# Side-chain preferences of a nanobody against a cyclophilin-like protein

A tryptophan on a strand of the target lay where two nanobody loops met, with an aromatic ring from each resting against it. The target was a cyclophilin TM1367-like domain-containing protein from an Acidobacteriota bacterium. All structures and binding effects were computed rather than measured, and they may be mistaken.

Target sequence: MAQSLTHKIKLIIGGLEFQAQLNDSKTARAVWKKLPLTERGQFWGEEIYFSIPVKEPPENPLEVVDKGTLAYWPPGNAMCIFWGPTPMSHGKECRPASPVNVIGEITSDLSLLKTLTNANVTVEKVE

Starting nanobody sequence: QVQLQESGGGLVQAGGSLRLSCAGSGRLSDYNALAWFRQAPGKEREFVSSIFVSLDVAVYRDSVKGRFTIARDNAANAVYLQMNSLKPEDTAVYYCAAYLSSLNSYYWGQGTQVTVSS

Modelled complex:
Amino acid sequence: MAQSLTHKIKLIIGGLEFQAQLNDSKTARAVWKKLPLTERGQFWGEEIYFSIPVKEPPENPLEVVDKGTLAYWPPGNAMCIFWGPTPMSHGKECRPASPVNVIGEITSDLSLLKTLTNANVTVEKVE
Amino acid sequence: QVQLQESGGGLVQAGGSLRLSCAGSGRLSDYNALAWFRQAPGKEREFVSSIFVSLDVAVYRDSVKGRFTIARDNAANAVYLQMNSLKPEDTAVYYCAAYLSSLNSYYWGQGTQVTVSS
Repeated sequence: MAQSLTHKIKLIIGGLEFQAQLNDSKTARAVWKKLPLTERGQFWGEEIYFSIPVKEPPENPLEVVDKGTLAYWPPGNAMCIFWGPTPMSHGKECRPASPVNVIGEITSDLSLLKTLTNANVTVEKVE
Repeated sequence: QVQLQESGGGLVQAGGSLRLSCAGSGRLSDYNALAWFRQAPGKEREFVSSIFVSLDVAVYRDSVKGRFTIARDNAANAVYLQMNSLKPEDTAVYYCAAYLSSLNSYYWGQGTQVTVSS
């Protein structure tokens, strides 16, 4: 695969489609190689997390992320999707349970995430 | 609704240990996360530790990492907080909490007082 600053992906979350992209971090490249993924996720505030078959160490980990962030949580080998406050947040911030590797972002409208009733997630390449 | 009851609090000298227990009226393994929070007088309630049940991963506030251990026992339907090397700044009411993803809410216990004397 030729390198790129963006790897376009599609997220299907609770039956709704979202456009997204992965960045060029080591963790993001490891996730890319394992796509497609279909997992049963769980909500934690305005976050979904789900186990993935990727094992990566911390990579420039952040304690707070922006709305629409795709991340990898090393303790759980989990991919995470944030769109608002979590139970650990101060105010309106998106705060993971512990620092995460940022691996990408949702590029389409985030407002539909607030309407989700289940956290089933499919992650696919868009080539 | 789960009802949570903490026990094991008390007065202990700095450097000492306590083990907090939390019993639930419903099956605790049905919740997405089990946690301990604490609140000192005049301060906001703060996170101490949590287990994310499906991932079986524990996380800790930095100031307690290495000193406190969260554990659960499914057979006993309980969650514990082992607190070692206690410091006066650990003095607080400790609350057990259970998070249900479908309600985006914690259920809270009544709290148990931990007082660490210097």

Numbering runs sequentially along each chain and follows no antibody scheme. The tryptophan was target Trp44, which formed a largely nonpolar patch with Tyr49, Trp73 and Ala97, covered by the binder's CDR2. Nearby, target Gln42 and the backbone of Phe43 and Gly45 offered hydrogen bonds. Each variant was made by substitution in the binder, starting from the best design so far, and was compared with that design.

## The aromatic patch and its neighbouring strand

Phenylalanine 52 to methionine, in CDR2, was compared with the starting design, and the predicted advantage went to the starting design. Binder Phe52 had rested against target Trp44, Tyr49, Trp73 and Ala97. Methionine kept the aromatic partners but missed Ala97, and hydrogen bonds from elsewhere in the binder to target Gln42, Phe43 and Gly45 disappeared. A flexible chain may have seated the binder less well than a flat ring.

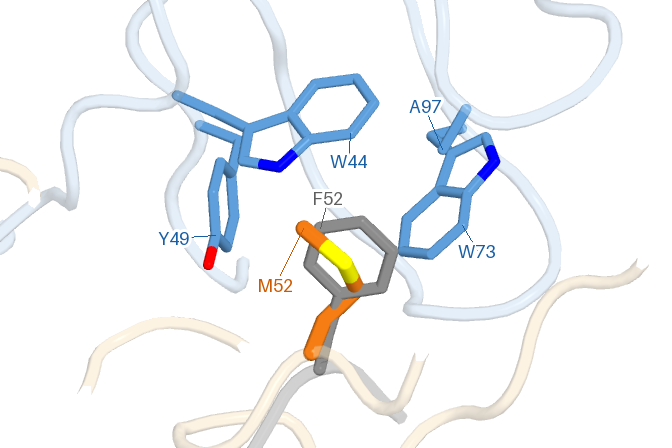
Phenylalanine 52 to methionine, with the old side chain gray, the new one orange, and target Trp44, Tyr49, Trp73 and Ala97 blue. These views use one predicted model apiece and draw its polar contacts as dashes; only those that persist from model to model count as bonds in the text.

With tyrosine 99 to phenylalanine, in CDR3, the binder was predicted to hold the target more firmly. Removing the hydroxyl gave up a hydrogen bond to the backbone of target Gly45, while the ring stayed on Trp44 and added contact with Phe43. That bond may not have repaid the cost of accommodating the hydroxyl. The substitution was carried forward.

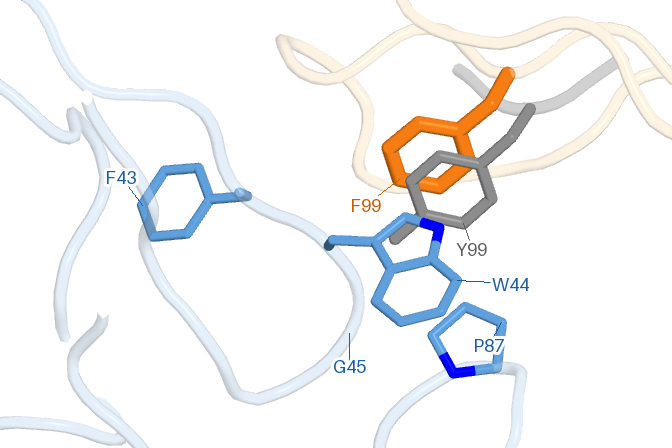
Tyrosine 99 to phenylalanine, with target Phe43, Trp44, Gly45 and Pro87.

Phenylalanine 52 to isoleucine, together with serine 54 to threonine, was expected to leave the nanobody binding far less tightly. Binder Ile52 only grazed target Tyr49 and Trp73. Thr54, also in CDR2, brushed target Gln42 and Tyr49 without serine's hydrogen bond to Gln42. Lost ring packing was a plausible cause, although neither substitution was tested alone.

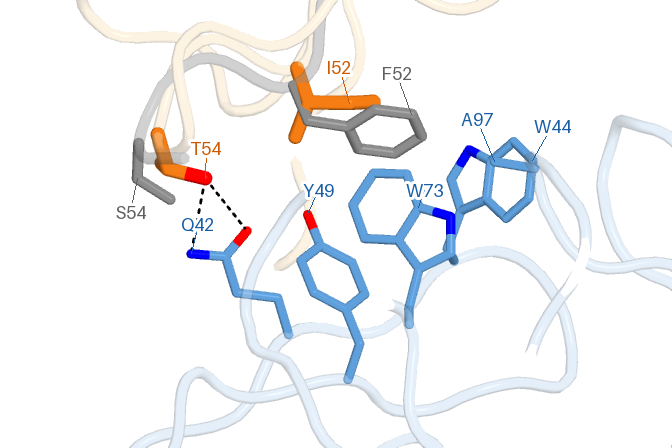
Phenylalanine 52 to isoleucine and serine 54 to threonine, with target Gln42, Trp44, Tyr49, Trp73 and Ala97.

With valine 59 to isoleucine in CDR2 and serine 101 to tryptophan in CDR3, predicted binding was much weaker than for the best design so far. Binder Val59 had touched target Trp73 and Ala97, while Ser101 had lain against target Gln42 and hydrogen-bonded to the Phe43 backbone. Neither replacement could be placed reliably, so crowding by the larger side chains remained a conjecture.

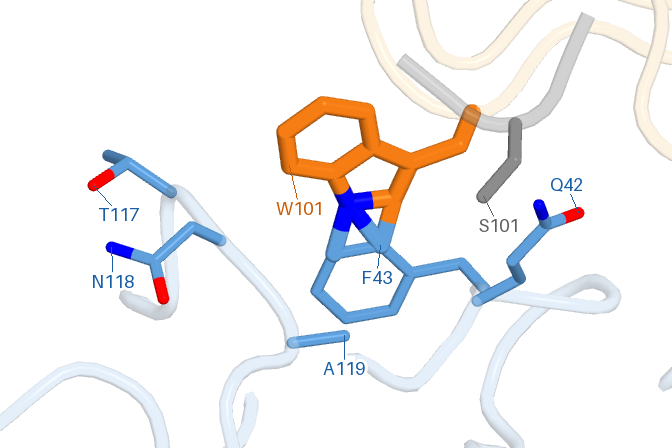
Serine 101 to tryptophan, with target Gln42, Phe43, Thr117, Asn118 and Ala119.

When serine 101 to lysine was set against the best design so far, the prediction favored the existing design. Lysine only skimmed target Phe43, losing serine's backbone hydrogen bond and its contact with Gln42. Binder Phe99 also traded target Phe43 for Pro87, and binder Tyr106 lost a hydrogen bond to target Trp44. A short polar side chain seemed better suited to approaching this strand.

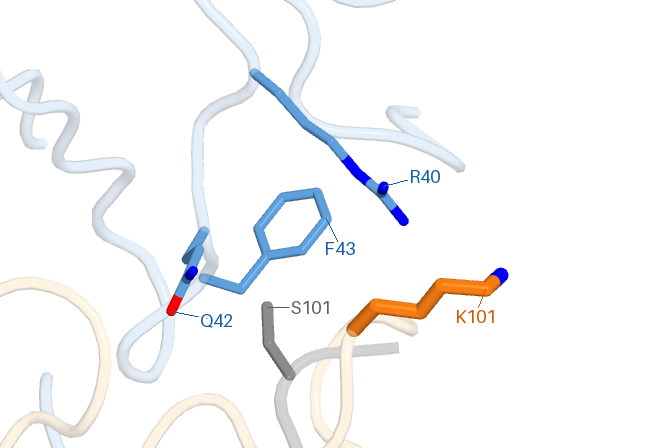
Serine 101 to lysine, with target Arg40, Gln42 and Phe43.

With valine 57 to methionine and valine 59 to methionine, the modelled binder held the target far less firmly. These CDR2 valines had shared target Trp73, with Val57 also reaching target Pro75 and Val59 reaching target Ala97. The positions of the longer methionines were too uncertain for contacts to explain the result.

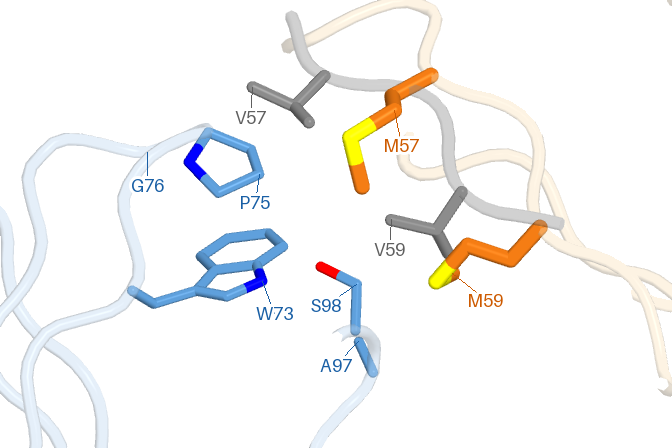
Valine 57 to methionine and valine 59 to methionine, with target Trp73, Pro75, Gly76, Ala97 and Ser98.

Phenylalanine 52 to tryptophan was predicted to leave the nanobody binding much less tightly. The larger ring still met target Trp44, Tyr49, Trp73 and Ala97. However, binder Leu55 came away from target Tyr49, binder Val57 left target Trp73, and binder Ser54 lost its hydrogen bond. The extra bulk probably displaced the rest of CDR2.

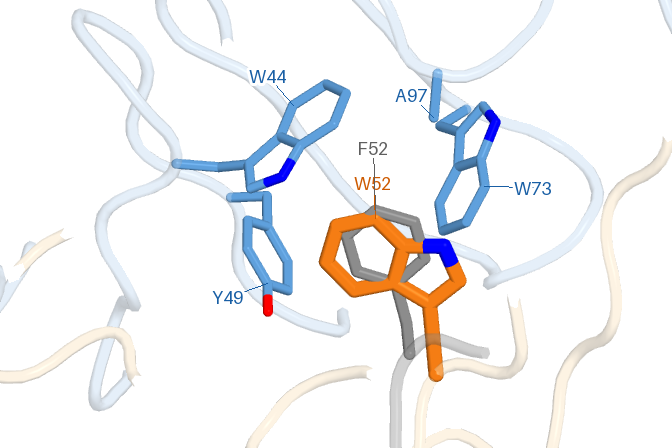
Phenylalanine 52 to tryptophan, with target Trp44, Tyr49, Trp73 and Ala97.

## CDR1 and CDR2 around target Gln42 and Tyr49

With asparagine 32 to proline in place in CDR1, computed binding was weaker than for the best design so far. Proline stayed against target Gln42 but had no polar side chain to reproduce asparagine's hydrogen bond. Binder Ser54 and Ser101 also lost their contacts with that glutamine. Either the missing amide or proline's constraint on the loop could have been responsible.

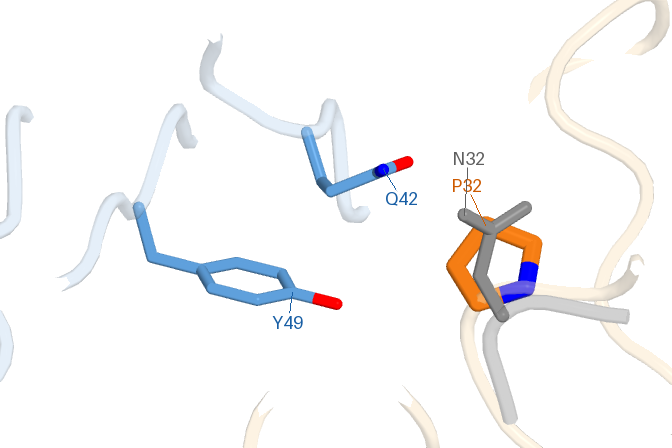
Asparagine 32 to proline, with target Gln42 and Tyr49.

Serine 54 to glycine plus aspartate 56 to asparagine, compared with the best design so far, gave a predicted tie. Binder Gly54 lacked serine's hydrogen bond to target Gln42, and CDR2 position 56 had no lasting target contact before or after. The bond appeared dispensable, unless removing the charge compensated for it. The pair was not kept.

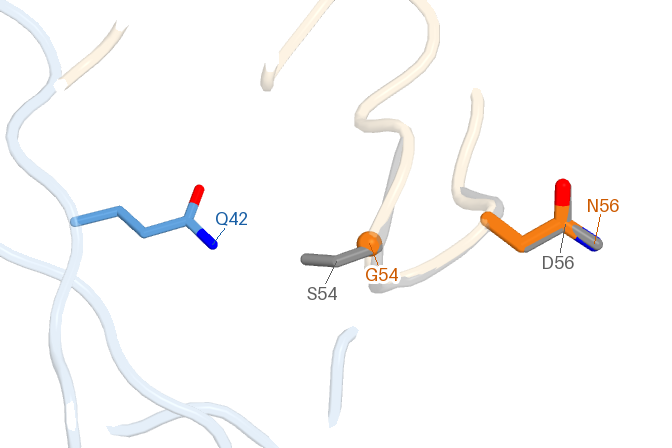
Serine 54 to glycine and aspartate 56 to asparagine, with target Gln42.

With phenylalanine 52 to leucine, the binder was expected to hold the target far less firmly. No dependable arrangement replaced the ring's packing against target Trp44, Tyr49, Trp73 and Ala97. Leucine is nonpolar but lacks a broad, flat face, which suggested that hydrophobicity alone was insufficient here.

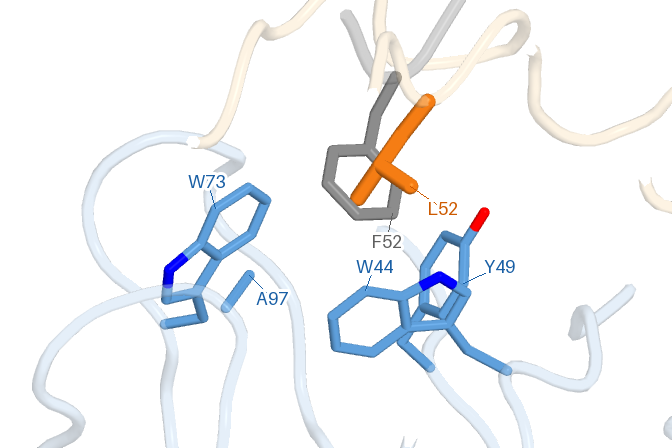
Phenylalanine 52 to leucine, with target Trp44, Tyr49, Trp73 and Ala97.

Asparagine 32 to glutamine, combined with phenylalanine 52 to leucine, was also predicted to leave binding much looser. Binder Asn32 had hydrogen-bonded to target Gln42 and Phe52 had covered the aromatic patch, but their replacements could not be located with confidence. Because leucine alone had caused a large predicted loss, the effect of the longer amide remained unknown.

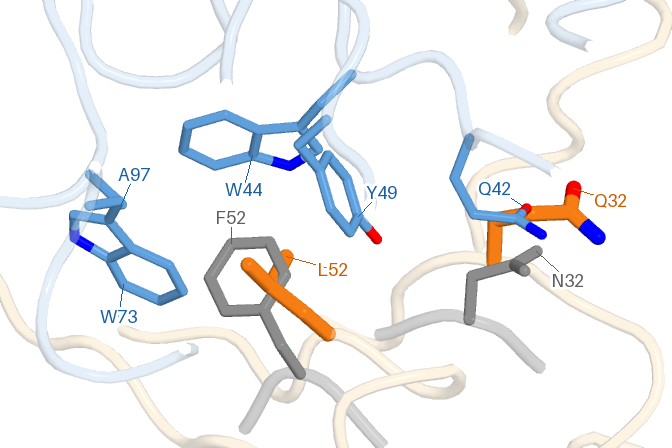
Phenylalanine 52 to leucine and asparagine 32 to glutamine, with target Gln42, Trp44, Tyr49, Trp73 and Ala97.

## The surface around target Trp73

With valine 57 to methionine alone, modelled binding was much weaker than for the best design so far. Methionine retained valine's contacts with target Trp73 and Pro75, but its neighbours shifted. Binder Leu55 traded target Tyr49 for Gly76, binder Val59 left target Trp73, and binder Ser54 lost its hydrogen bond. The longer chain apparently fitted at the expense of the surrounding loop.

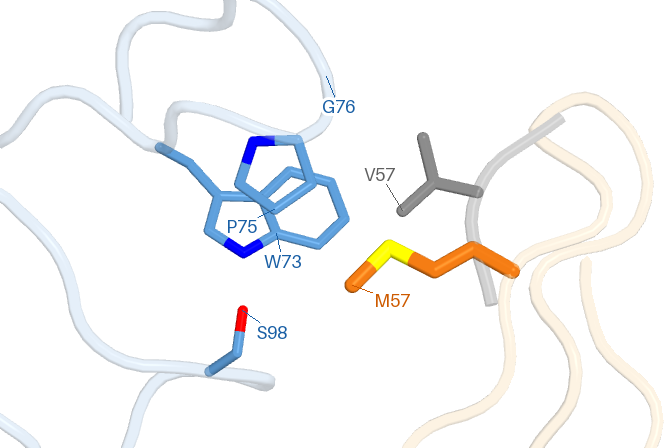
Valine 57 to methionine, with target Trp73, Pro75, Gly76 and Ser98.

Leucine 55 to threonine in CDR2, paired with phenylalanine 99 to tyrosine, left a large predicted advantage with the best design so far. Binder Leu55 had covered target Tyr49 and Trp73, whereas the smaller, polar threonine scarcely reached Gly76. Binder Tyr99 kept the ring contacts and hydrogen-bonded to the target backbone at Phe43 and Gly45, but binder Ser54, Val59 and Tyr106 lost interactions. Tyrosine had already been less favorable at position 99, so both substitutions may have contributed.

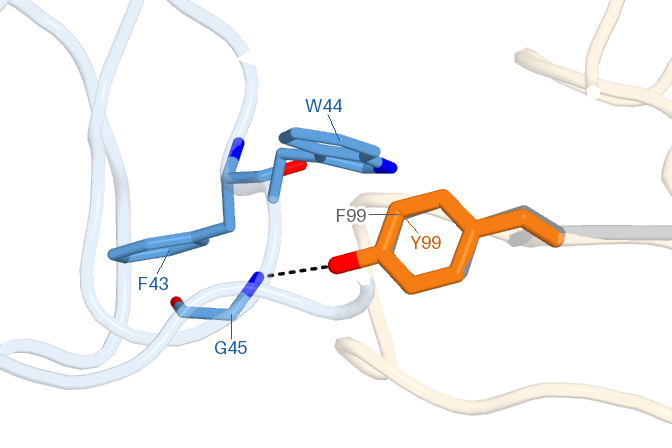
Phenylalanine 99 to tyrosine, with target Phe43, Trp44 and Gly45.

With valine 59 to asparagine, the binder held the target far less firmly in the prediction. Asparagine remained against target Ala97 but lost Trp73, and hydrogen bonds from binder Ser54 and Tyr106 disappeared. An amide beside this nonpolar surface probably gave up water without finding a new polar partner.

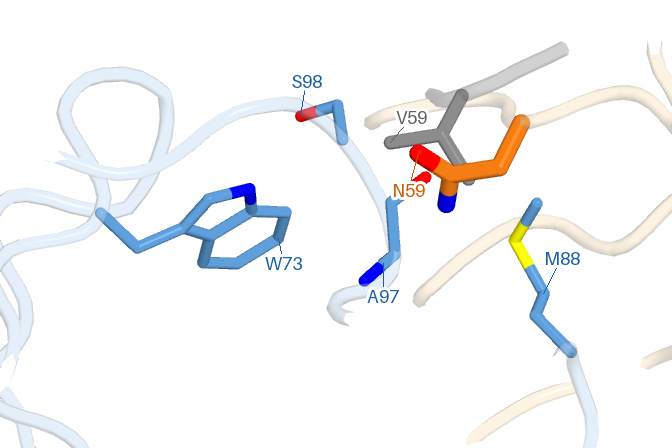
Valine 59 to asparagine, with target Trp73, Met88, Ala97 and Ser98.

## The loops over target Trp44 and Tyr49

Alanine 33 to glutamate in CDR1, together with leucine 55 to phenylalanine, was expected to leave the nanobody binding more tightly. Binder Ala33 had made no persistent contact, whereas glutamate lay against target Trp44 and hydrogen-bonded to it, as a carboxylate can with an indole NH. Binder Phe55 kept target Tyr49 and Trp73 and extended to Gly76. These gains apparently outweighed lost hydrogen bonds from binder Ser54 and Tyr106 and lost contact between binder Val59 and target Trp73. Both substitutions were carried forward, with their separate contributions unresolved.

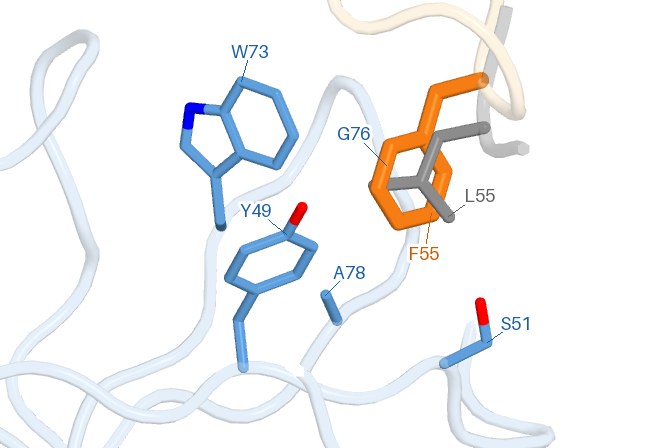
Leucine 55 to phenylalanine, with target Tyr49, Ser51, Trp73, Gly76 and Ala78.

With phenylalanine 99 to histidine and leucine 103 to valine in CDR3, predicted binding was stronger than for the best design so far. Binder His99 stayed against target Trp44 but lost Phe43, and position 103 had no stable target contact in either form. Binder Asn32 exchanged its hydrogen bond to target Gln42 for packing, and formed hydrogen bonds to target Tyr49 and the Phe43 backbone. The benefit may therefore have been indirect, and could not be assigned to either substitution. Both were kept.

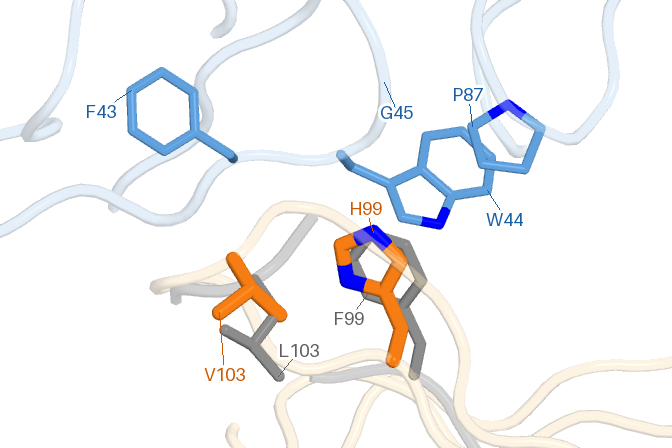
Phenylalanine 99 to histidine and leucine 103 to valine, with target Phe43, Trp44, Gly45 and Pro87.

Phenylalanine 52 to valine was compared with this updated design, and the prediction strongly favored keeping phenylalanine. Valine reached only target Trp73, leaving Trp44, Tyr49 and Ala97. Binder Asn32 returned to hydrogen-bonding with target Gln42 in place of Phe43 and Tyr49. Valine was probably too small to span the patch.

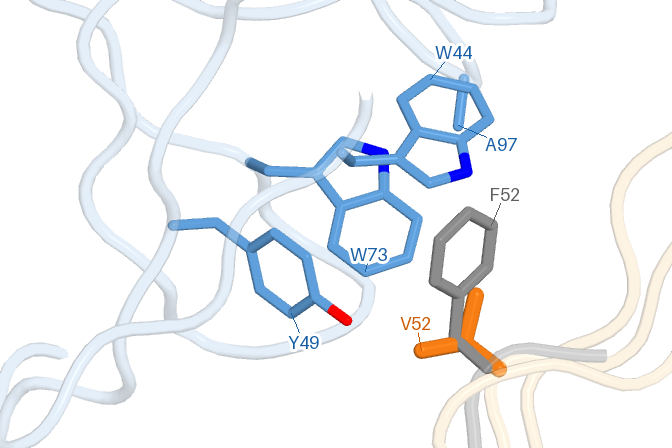
Phenylalanine 52 to valine, with target Trp44, Tyr49, Trp73 and Ala97.

## The whole interface

The best design overall differed from the start by alanine 33 to glutamate, leucine 55 to phenylalanine, tyrosine 99 to histidine and leucine 103 to valine. It was predicted to bind far more strongly than the starting nanobody, and its interface was modelled with confidence.

Final nanobody sequence: QVQLQESGGGLVQAGGSLRLSCAGSGRLSDYNELAWFRQAPGKEREFVSSIFVSFDVAVYRDSVKGRFTIARDNAANAVYLQMNSLKPEDTAVYYCAAHLSSVNSYYWGQGTQVTVSS

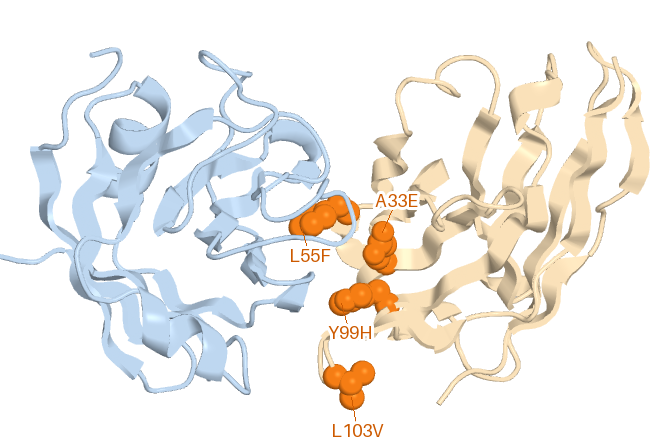
The final complex, with the target pale blue, the binder pale orange, and side chains that differ from the start as orange spheres.

The predictions favored a closely fitted, nonpolar CDR2 over the target's aromatic patch. Binder Phe52 was central, and aliphatic replacements and the larger tryptophan all fared worse. Compact valines suited binder positions 57 and 59, beside target Trp73, Pro75 and Ala97. Binder Phe55 over target Tyr49 and Trp73 was favored jointly with binder Glu33, a hydrogen-bond partner for target Trp44.

Along the target strand from Gln42 to Trp44, the predictions favored small polar side chains, binder Asn32 and Ser101, that could reach the backbone. At binder position 99 they preferred a ring without tyrosine's hydroxyl, either phenylalanine or, better still, histidine accompanied by Val103. Binder Phe47, Asn104 and Tyr106 also contacted the target but were never varied, while the Ser54 hydrogen bond appeared optional. The choices to avoid, according to the predictions, were replacing Phe52, lengthening position 57 to methionine, and placing an amide at 59, proline at 32 or a long side chain at 101.